The starting design is a 64-residue minibinder made of two helices, set against a bacterial STAS/SEC14 domain-containing protein.

Target sequence: MLERLEDVPAGISAVKATGTVSKKDYETVIEPLINDARAEGRRLRILCEFGPDFRTFTPAAGWEDLKVGMRSLRLFEGCALVSDIGWIRKSTSLTSFLMPCPVRVFGMEERAAALDWLTSLPEAPGVSHRLLHGPQVLVIEVEEPLRTQDFDALALTADSWLETHTELAGVVVHAREFPGWENVGSMLRHVRFVRDHHRKVRKVALAADSKLAGLVPHIAKHFIQAEVRRFGYDELDVAVAWAGSPAPKQAADTG

Starting binder sequence: NDLDELIESIDVKEKKMIFLLKLIIKIKEEQGDSEDGNKEVDKLFKKAEKLKDQMIEELKDYFQ

The two are predicted to dock like this:
Amino acid sequence: MLERLEDVPAGISAVKATGTVSKKDYETVIEPLINDARAEGRRLRILCEFGPDFRTFTPAAGWEDLKVGMRSLRLFEGCALVSDIGWIRKSTSLTSFLMPCPVRVFGMEERAAALDWLTSLPEAPGVSHRLLHGPQVLVIEVEEPLRTQDFDALALTADSWLETHTELAGVVVHAREFPGWENVGSMLRHVRFVRDHHRKVRKVALAADSKLAGLVPHIAKHFIQAEVRRFGYDELDVAVAWAGSPAPKQAADTG
Amino acid sequence: NDLDELIESIDVKEKKMIFLLKLIIKIKEEQGDSEDGNKEVDKLFKKAEKLKDQMIEELKDYFQ
């Protein structure tokens, strides 16, 4: 059984699992939360409690037809799991690695900390972008440690932008913080997507903290026809000017 | 290319982890807290954690 909990801060949805949780419980409790958020154009922060009264989920065969699309998963800004049950806590650790949003596990005595954590999450994606039409440069701002859902938002925006058929002179990635190894795999899938749709990009600037310098060789490897250059985090204007300039012509006329 | 191979390797391992998690849920549904069920679940968690560690190590090796 799934039951909505109402004594939570605004912007947070909470559910409690007791006894046996069925696919019907998901369909009657979780799906309306998702559908309402989608209809209202808002994101979800959810707390899921699996206390001592929780026993199990109904037969696995009943869940095999459950389809959770990427559009539904992208609505989540974070998921807090509150439980002392060992196998639930272990499964959440692995689920946090797989999910496109932050997922954290809290003990049953830590519900207040779980709510505080959900409240602390950023409301906007940690990645934003803007197109500078004069130089034809796309600037990607990475303001927080990246989450997988941030790349999904970027990919959707890139798809919409590609409908204009605008050719880019360059791309600038403006980043301060390393997102952790658990997020890099998802980032690489989105980088491949950008490469496949922007093969005419001639220059890529990484305006970043020195801790991100190790990414330059891997970026250059995937933009083989593009010049890749690193700039300091505080050198955004210089990075934009470089990315928007024509590729330098170094014809050596030597006999 | 090396990045495409890395991404494909990561994707395959992620699918395997999801399969293992579904199997854990099935065993818990069918056997509850039985001793044999818990032993099998522990083995499956160990396999899933190994896949996670392998994916992280693959990422570290690629980026040095």

The binder lies across a largely hydrophobic surface. Its first helix runs from the target's L188, R189 and R192 past L98 to the loop around F57. Its second helix covers the target's W87, L94 and F97, then reaches W181 and H218. All structures and effects on binding described here come from computational prediction, and none has been measured in a laboratory. Each new design makes one or more replacements in the binder and is compared with the incumbent, the best design up to that point.

Q: What does K28W, in the binder's first helix, do?

A: It is predicted to be deleterious. The lysine lies against target W87, whereas with tryptophan the binder can no longer be placed reliably. A slender, flexible chain may fit beside that ring more easily than a second rigid ring does. The starting design remains the incumbent.

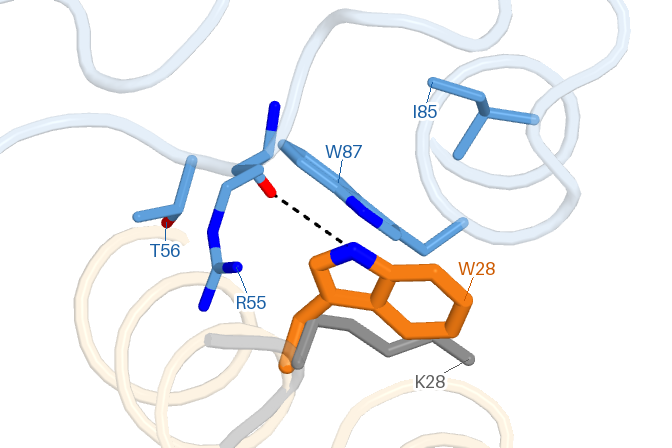
K28W near target T56, I85 and W87, with the old side chain in gray, the new one in orange and target residues in blue. Each close-up shows one of several predicted models, with close polar atoms joined by dashes; the description keeps to bonds found in a majority of the models.

Q: How does F45V, in the second helix, fare?

A: It is expected to reduce affinity. The phenylalanine spans target W87, K90, S91 and L94, and the valine design has no trustworthy placement. Valine is probably too short to cover this patch, and it also favors helices less. F45 stays.

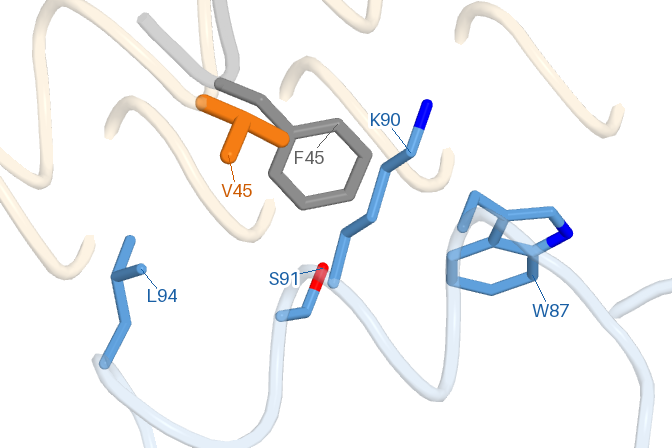
F45V with target W87, K90, S91 and L94.

Q: What about I18R, K26F and F45K together?

A: The combination is predicted to be strongly deleterious and is dropped. In the incumbent, I18 touches target L98, K26 touches target A60, and F45 occupies the patch beside target W87. Afterward the binding geometry is uncertain. Putting charges at two hydrophobic contacts is a plausible cause, though the replacements cannot be judged separately.

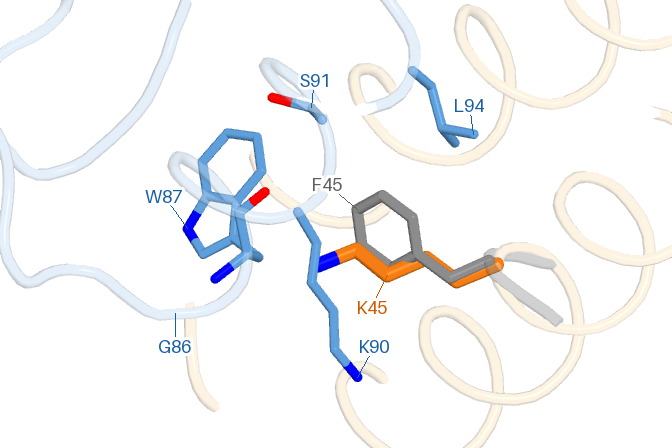
F45K, laid onto the earlier design's pose, with target W87, K90, S91 and L94.

Q: What follows from reversing a charge in the second helix with E49K?

A: Affinity is expected to fall, so E49 is retained. The glutamate rests against target L94, which the lysine only grazes. Elsewhere, binder L21 and E29 find new contacts, but salt bridges from binder D2 to target K221 and from binder D4 to target R195 disappear. A positive charge may be unwelcome so near target K90.

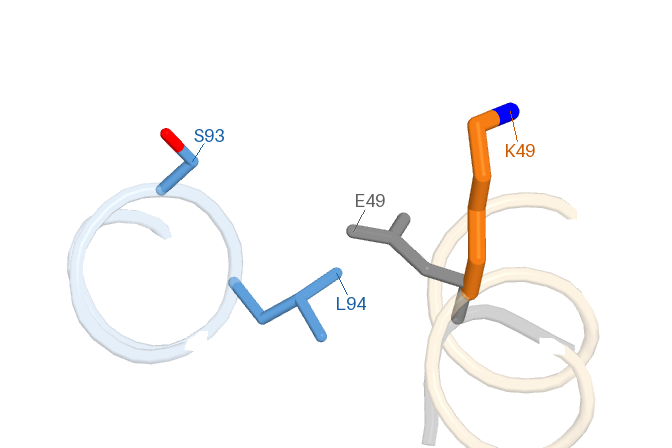
E49K beside target S93 and L94.

Q: What is the effect of L3V, near the start of the first helix?

A: It is predicted to be strongly beneficial. The leucine contacts target L188 and H222, while the valine sits against target V191, V194 and R195. Binder L6 also gains target V191, and binder K52 forms a hydrogen bond to the backbone of target S93, although binder L21 and A48 lose their hold on target L94. The shorter, branched side chain seems to let this end of the helix settle into a different hydrophobic site. This design becomes the incumbent.

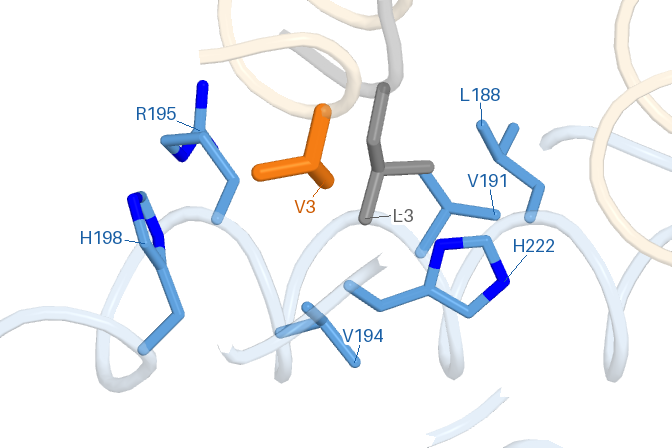
L3V among target L188, V191, V194, R195 and H222.

Q: How do I7F, F45V and E49M perform as a set?

A: They are expected to reduce affinity sharply and are discarded. Beforehand, I7 meets target V191, R192 and R195, while F45 and E49 share target L94. The new design yields no dependable arrangement of the two chains. F45V is already unfavorable alone in the starting design, and a bulky ring at position 7 may add crowding, but their shares are unknown.

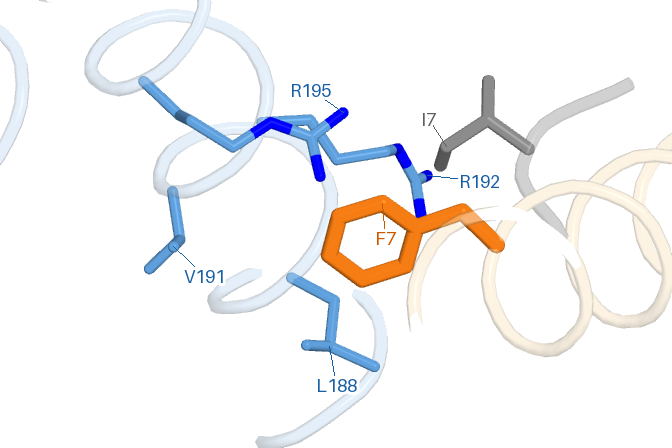
I7F with target L188, V191, R192 and R195.

Q: What happens with K15A, in the first helix?

A: It is predicted to be strongly deleterious, and K15 stays. Neither lysine nor alanine makes a lasting contact with the target, so local contacts do not explain the result. The effect appears elsewhere: binder V3 leaves target V194 and R195 for H222, and the hydrogen bond from binder K52 to target S93 is lost. Much of the arrangement that came with L3V is thus undone.

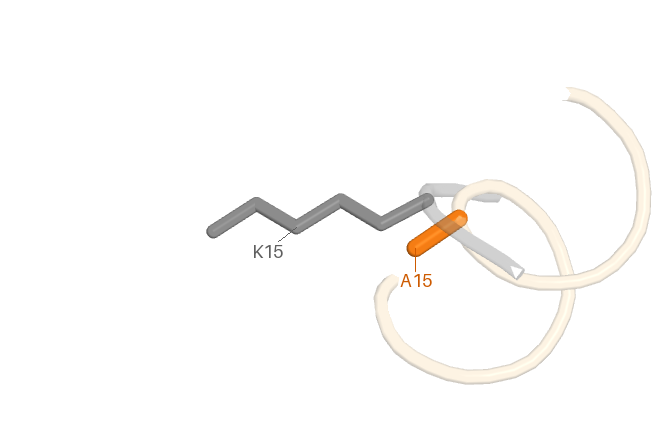
K15A, with no target residue close enough to be drawn.

Q: What comes of removing a first-helix side chain with I7G?

A: It is expected to enhance affinity. The isoleucine lies against target V191, R192 and R195, whereas glycine accepts a hydrogen bond from R195 through its backbone. Binder D4 gains a hydrogen bond to target H198, while binder K22 loses target W63. Glycine usually destabilizes a helix, but here it may allow a closer approach that outweighs the cost. This design is the new incumbent.

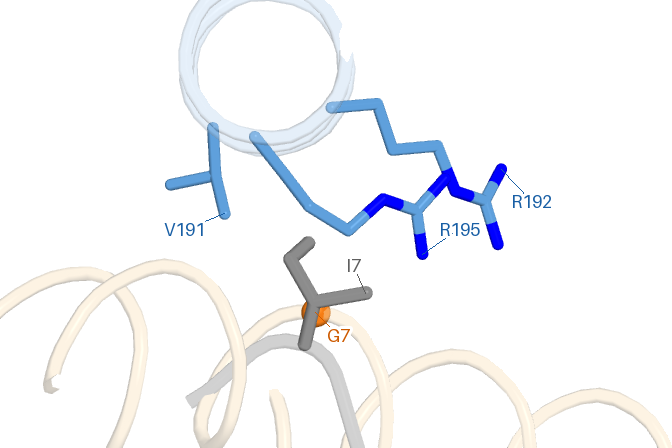
I7G beside target V191, R192 and R195.

Q: What do I18Y, A48M and Q54E do in combination?

A: Together they are predicted to be beneficial, and all three pass into the incumbent. I18 by now has no persistent contact, but tyrosine reaches target W63, M70, L98 and M99. Methionine at 48 lies against target L94, which alanine only brushes. Position 54 stays clear of the target either way. Better filling of hydrophobic surface is a likely explanation, though no single replacement can be credited.

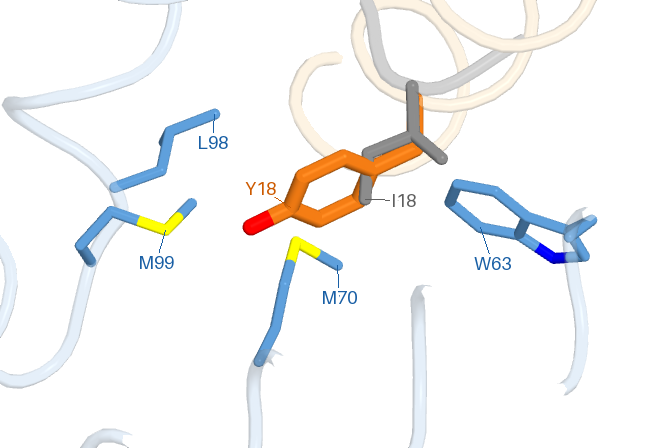
I18Y among target W63, M70, L98 and M99.

Q: And K22G, F45L and L59I together?

A: The set is predicted to be neutral, leaving the incumbent in place. Glycine gives up the contact of K22 with target W63. Leucine at 45 keeps target W87, K90 and S91 but loses L94. Isoleucine at 59 keeps target L188 and trades V191 for M187. Both positions apparently tolerate another sizable hydrophobic residue, although gains and losses could be cancelling.

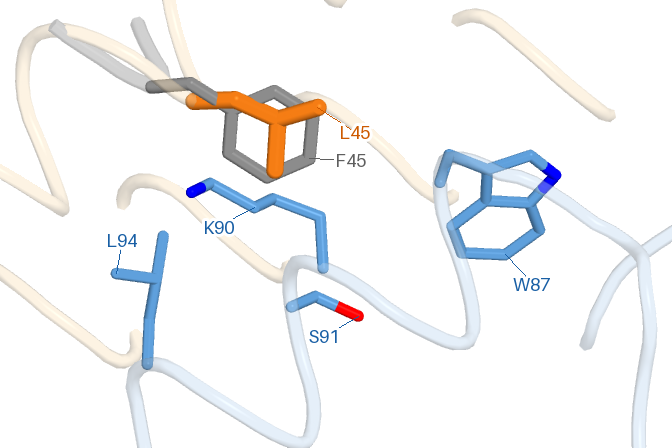
F45L with target W87, K90, S91 and L94.

Q: How does L59R, late in the second helix, compare?

A: It is expected to reduce affinity. Leucine nestles against target L188 and V191, whereas arginine lies against target F97 and the whole binder shifts. At the other end of the chain, binder V3 loses target V194 and R195, and binder D4 loses its hydrogen bond to target H198. The nonpolar site probably cannot accommodate a long, charged side chain. L59 is kept.

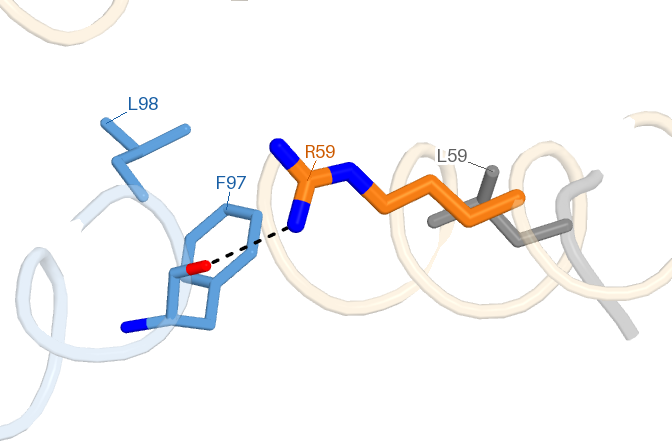
L59R near target F97 and L98, with the old binder laid onto the new pose.

Q: What does D11Y, in the first helix, bring?

A: It is predicted to be deleterious and is not adopted. The aspartate forms salt bridges with target R192 and R195, while tyrosine makes only glancing contact with R195. These arginines appear to need a negative partner more than an aromatic surface.

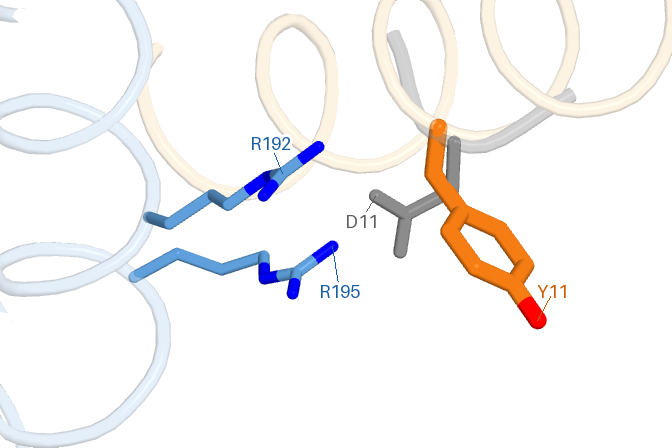
D11Y facing target R192 and R195.

Q: What is the result of V3I?

A: The predicted effect is neutral, so V3 remains. Valine touches target V194, R195 and H198, and isoleucine keeps these while adding V191. Both residues branch close to the backbone, unlike the original leucine, which suggests that shape matters more here than an extra carbon.

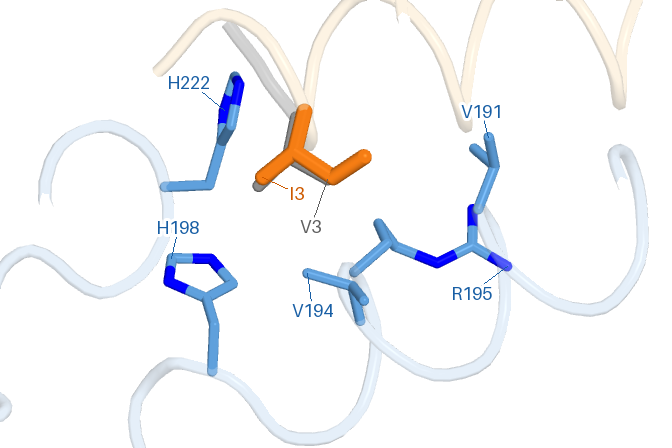
V3I among target V191, V194, R195, H198 and H222.

Q: What about I56M, in the second helix?

A: Affinity is expected to stay about the same, and I56 is retained. Both side chains rest on target V184. That contact seems to be served equally well by a branched or a straight hydrophobic chain.

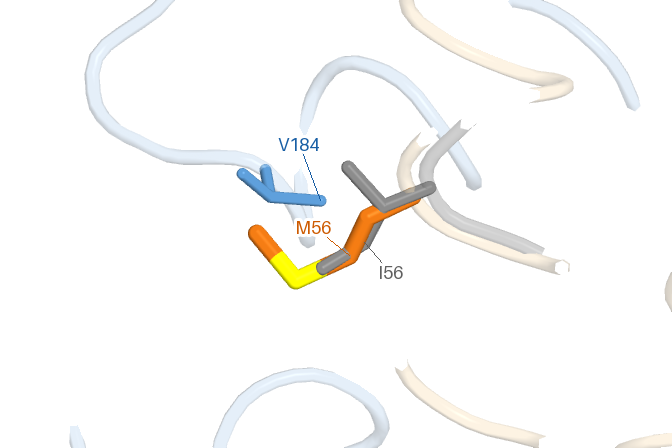
I56M beside target V184.

Q: How does I24F, in the first helix, turn out?

A: It is predicted to be deleterious, so I24 stays. Isoleucine contacts target W87, and phenylalanine touches both W87 and S91, while binder M17 gains target F97. The added contacts do not account for the decline. As at position 28, a rigid ring may fit awkwardly beside this tryptophan.

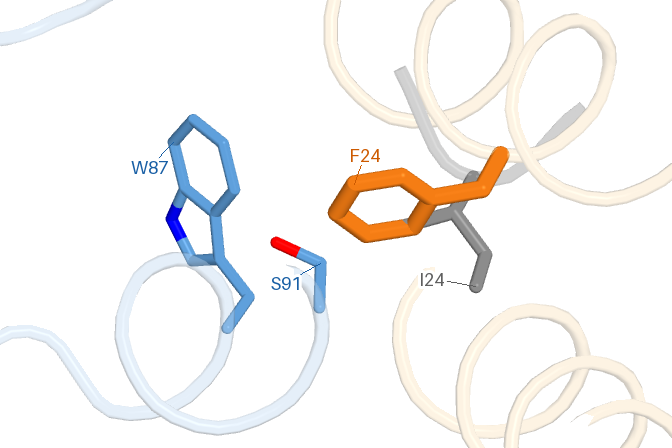
I24F with target W87 and S91.

Q: What does K60R do near the end of the second helix?

A: It is predicted to be neutral and is not carried forward. Lysine and arginine alike only skim target M187. Exchanging one positive side chain for another at the rim of the interface changes little.

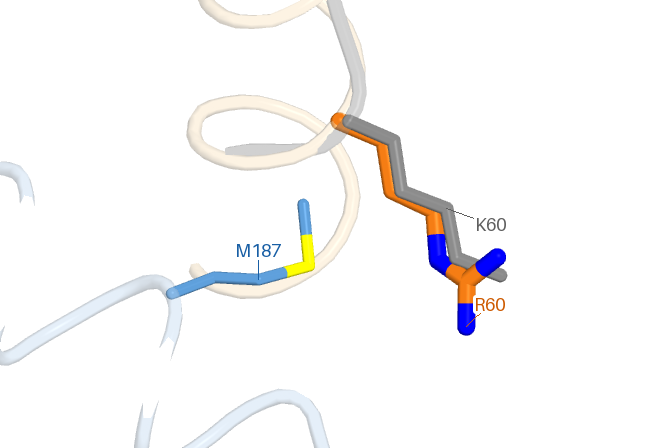
K60R near target M187.

Q: What happens when the charge at position 49 is removed by E49V?

A: The replacement is predicted to be neutral, and E49 stays. In the incumbent, the glutamate forms a salt bridge with target K90 and leans on target L94. Valine preserves only the L94 contact. The salt bridge therefore looks dispensable, even though the earlier reversal to lysine is unfavorable.

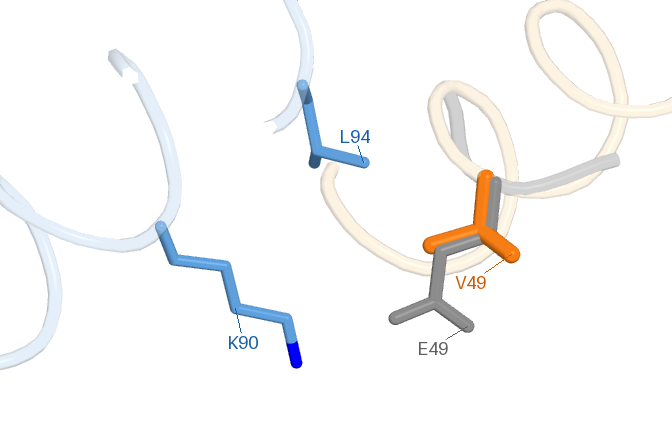
E49V with target K90 and L94.

Q: What is the effect of Q64R, at the binder's C-terminus?

A: No appreciable change in affinity is expected, and the incumbent stands. Glutamine lightly brushes target H218, and arginine holds no consistent contact. This loop residue probably contributes little in either form.

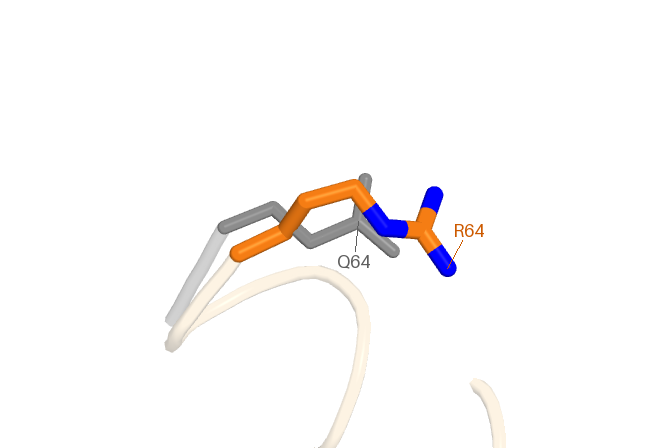
Q64R, with no target residue close enough to be drawn.

Q: Which design is best overall?

A: It is the one carrying L3V, I7G, I18Y, A48M and Q54E. It is expected to enhance affinity greatly over the starting design, and its interface is modelled with confidence.

Final binder sequence: NDVDELGESIDVKEKKMYFLLKLIIKIKEEQGDSEDGNKEVDKLFKKMEKLKDEMIEELKDYFQ

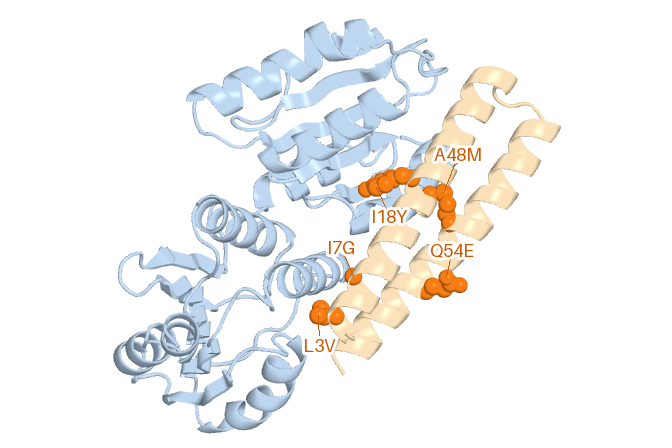
The whole final complex, with the target in pale blue, the binder in pale orange and the side chains that differ from the start as orange spheres.

Q: What does this target want from a binder?

A: Along the first helix, the predictions favor valine or isoleucine at position 3 against target V194 and R195, and glycine at 7, where the backbone can meet R195. Acidic residues suit the neighboring basic patch, with binder D4 pairing with target R199 and binder D11 with target R192 and R195. Tyrosine at 18 covers target W63, M70, L98 and M99, though its benefit is seen only alongside other replacements.

Along the second helix, the predictions favor a sizable hydrophobic residue at 45 over target W87, and a nonpolar one at 59 against target L188 and V191. Methionine at 48 adds coverage of target L94, with the same caveat as Y18. Binder Y62 and F63 complete the interface around target V191 and H222, but are never varied. Positions 56, 60 and 64 tolerate the replacements tried.

The predictions argue against aromatic rings at 11, 24 and 28, valine at 45, and positive charge at 49 or 59. They also favor keeping K15, which shows that a residue can matter without steadily touching the target.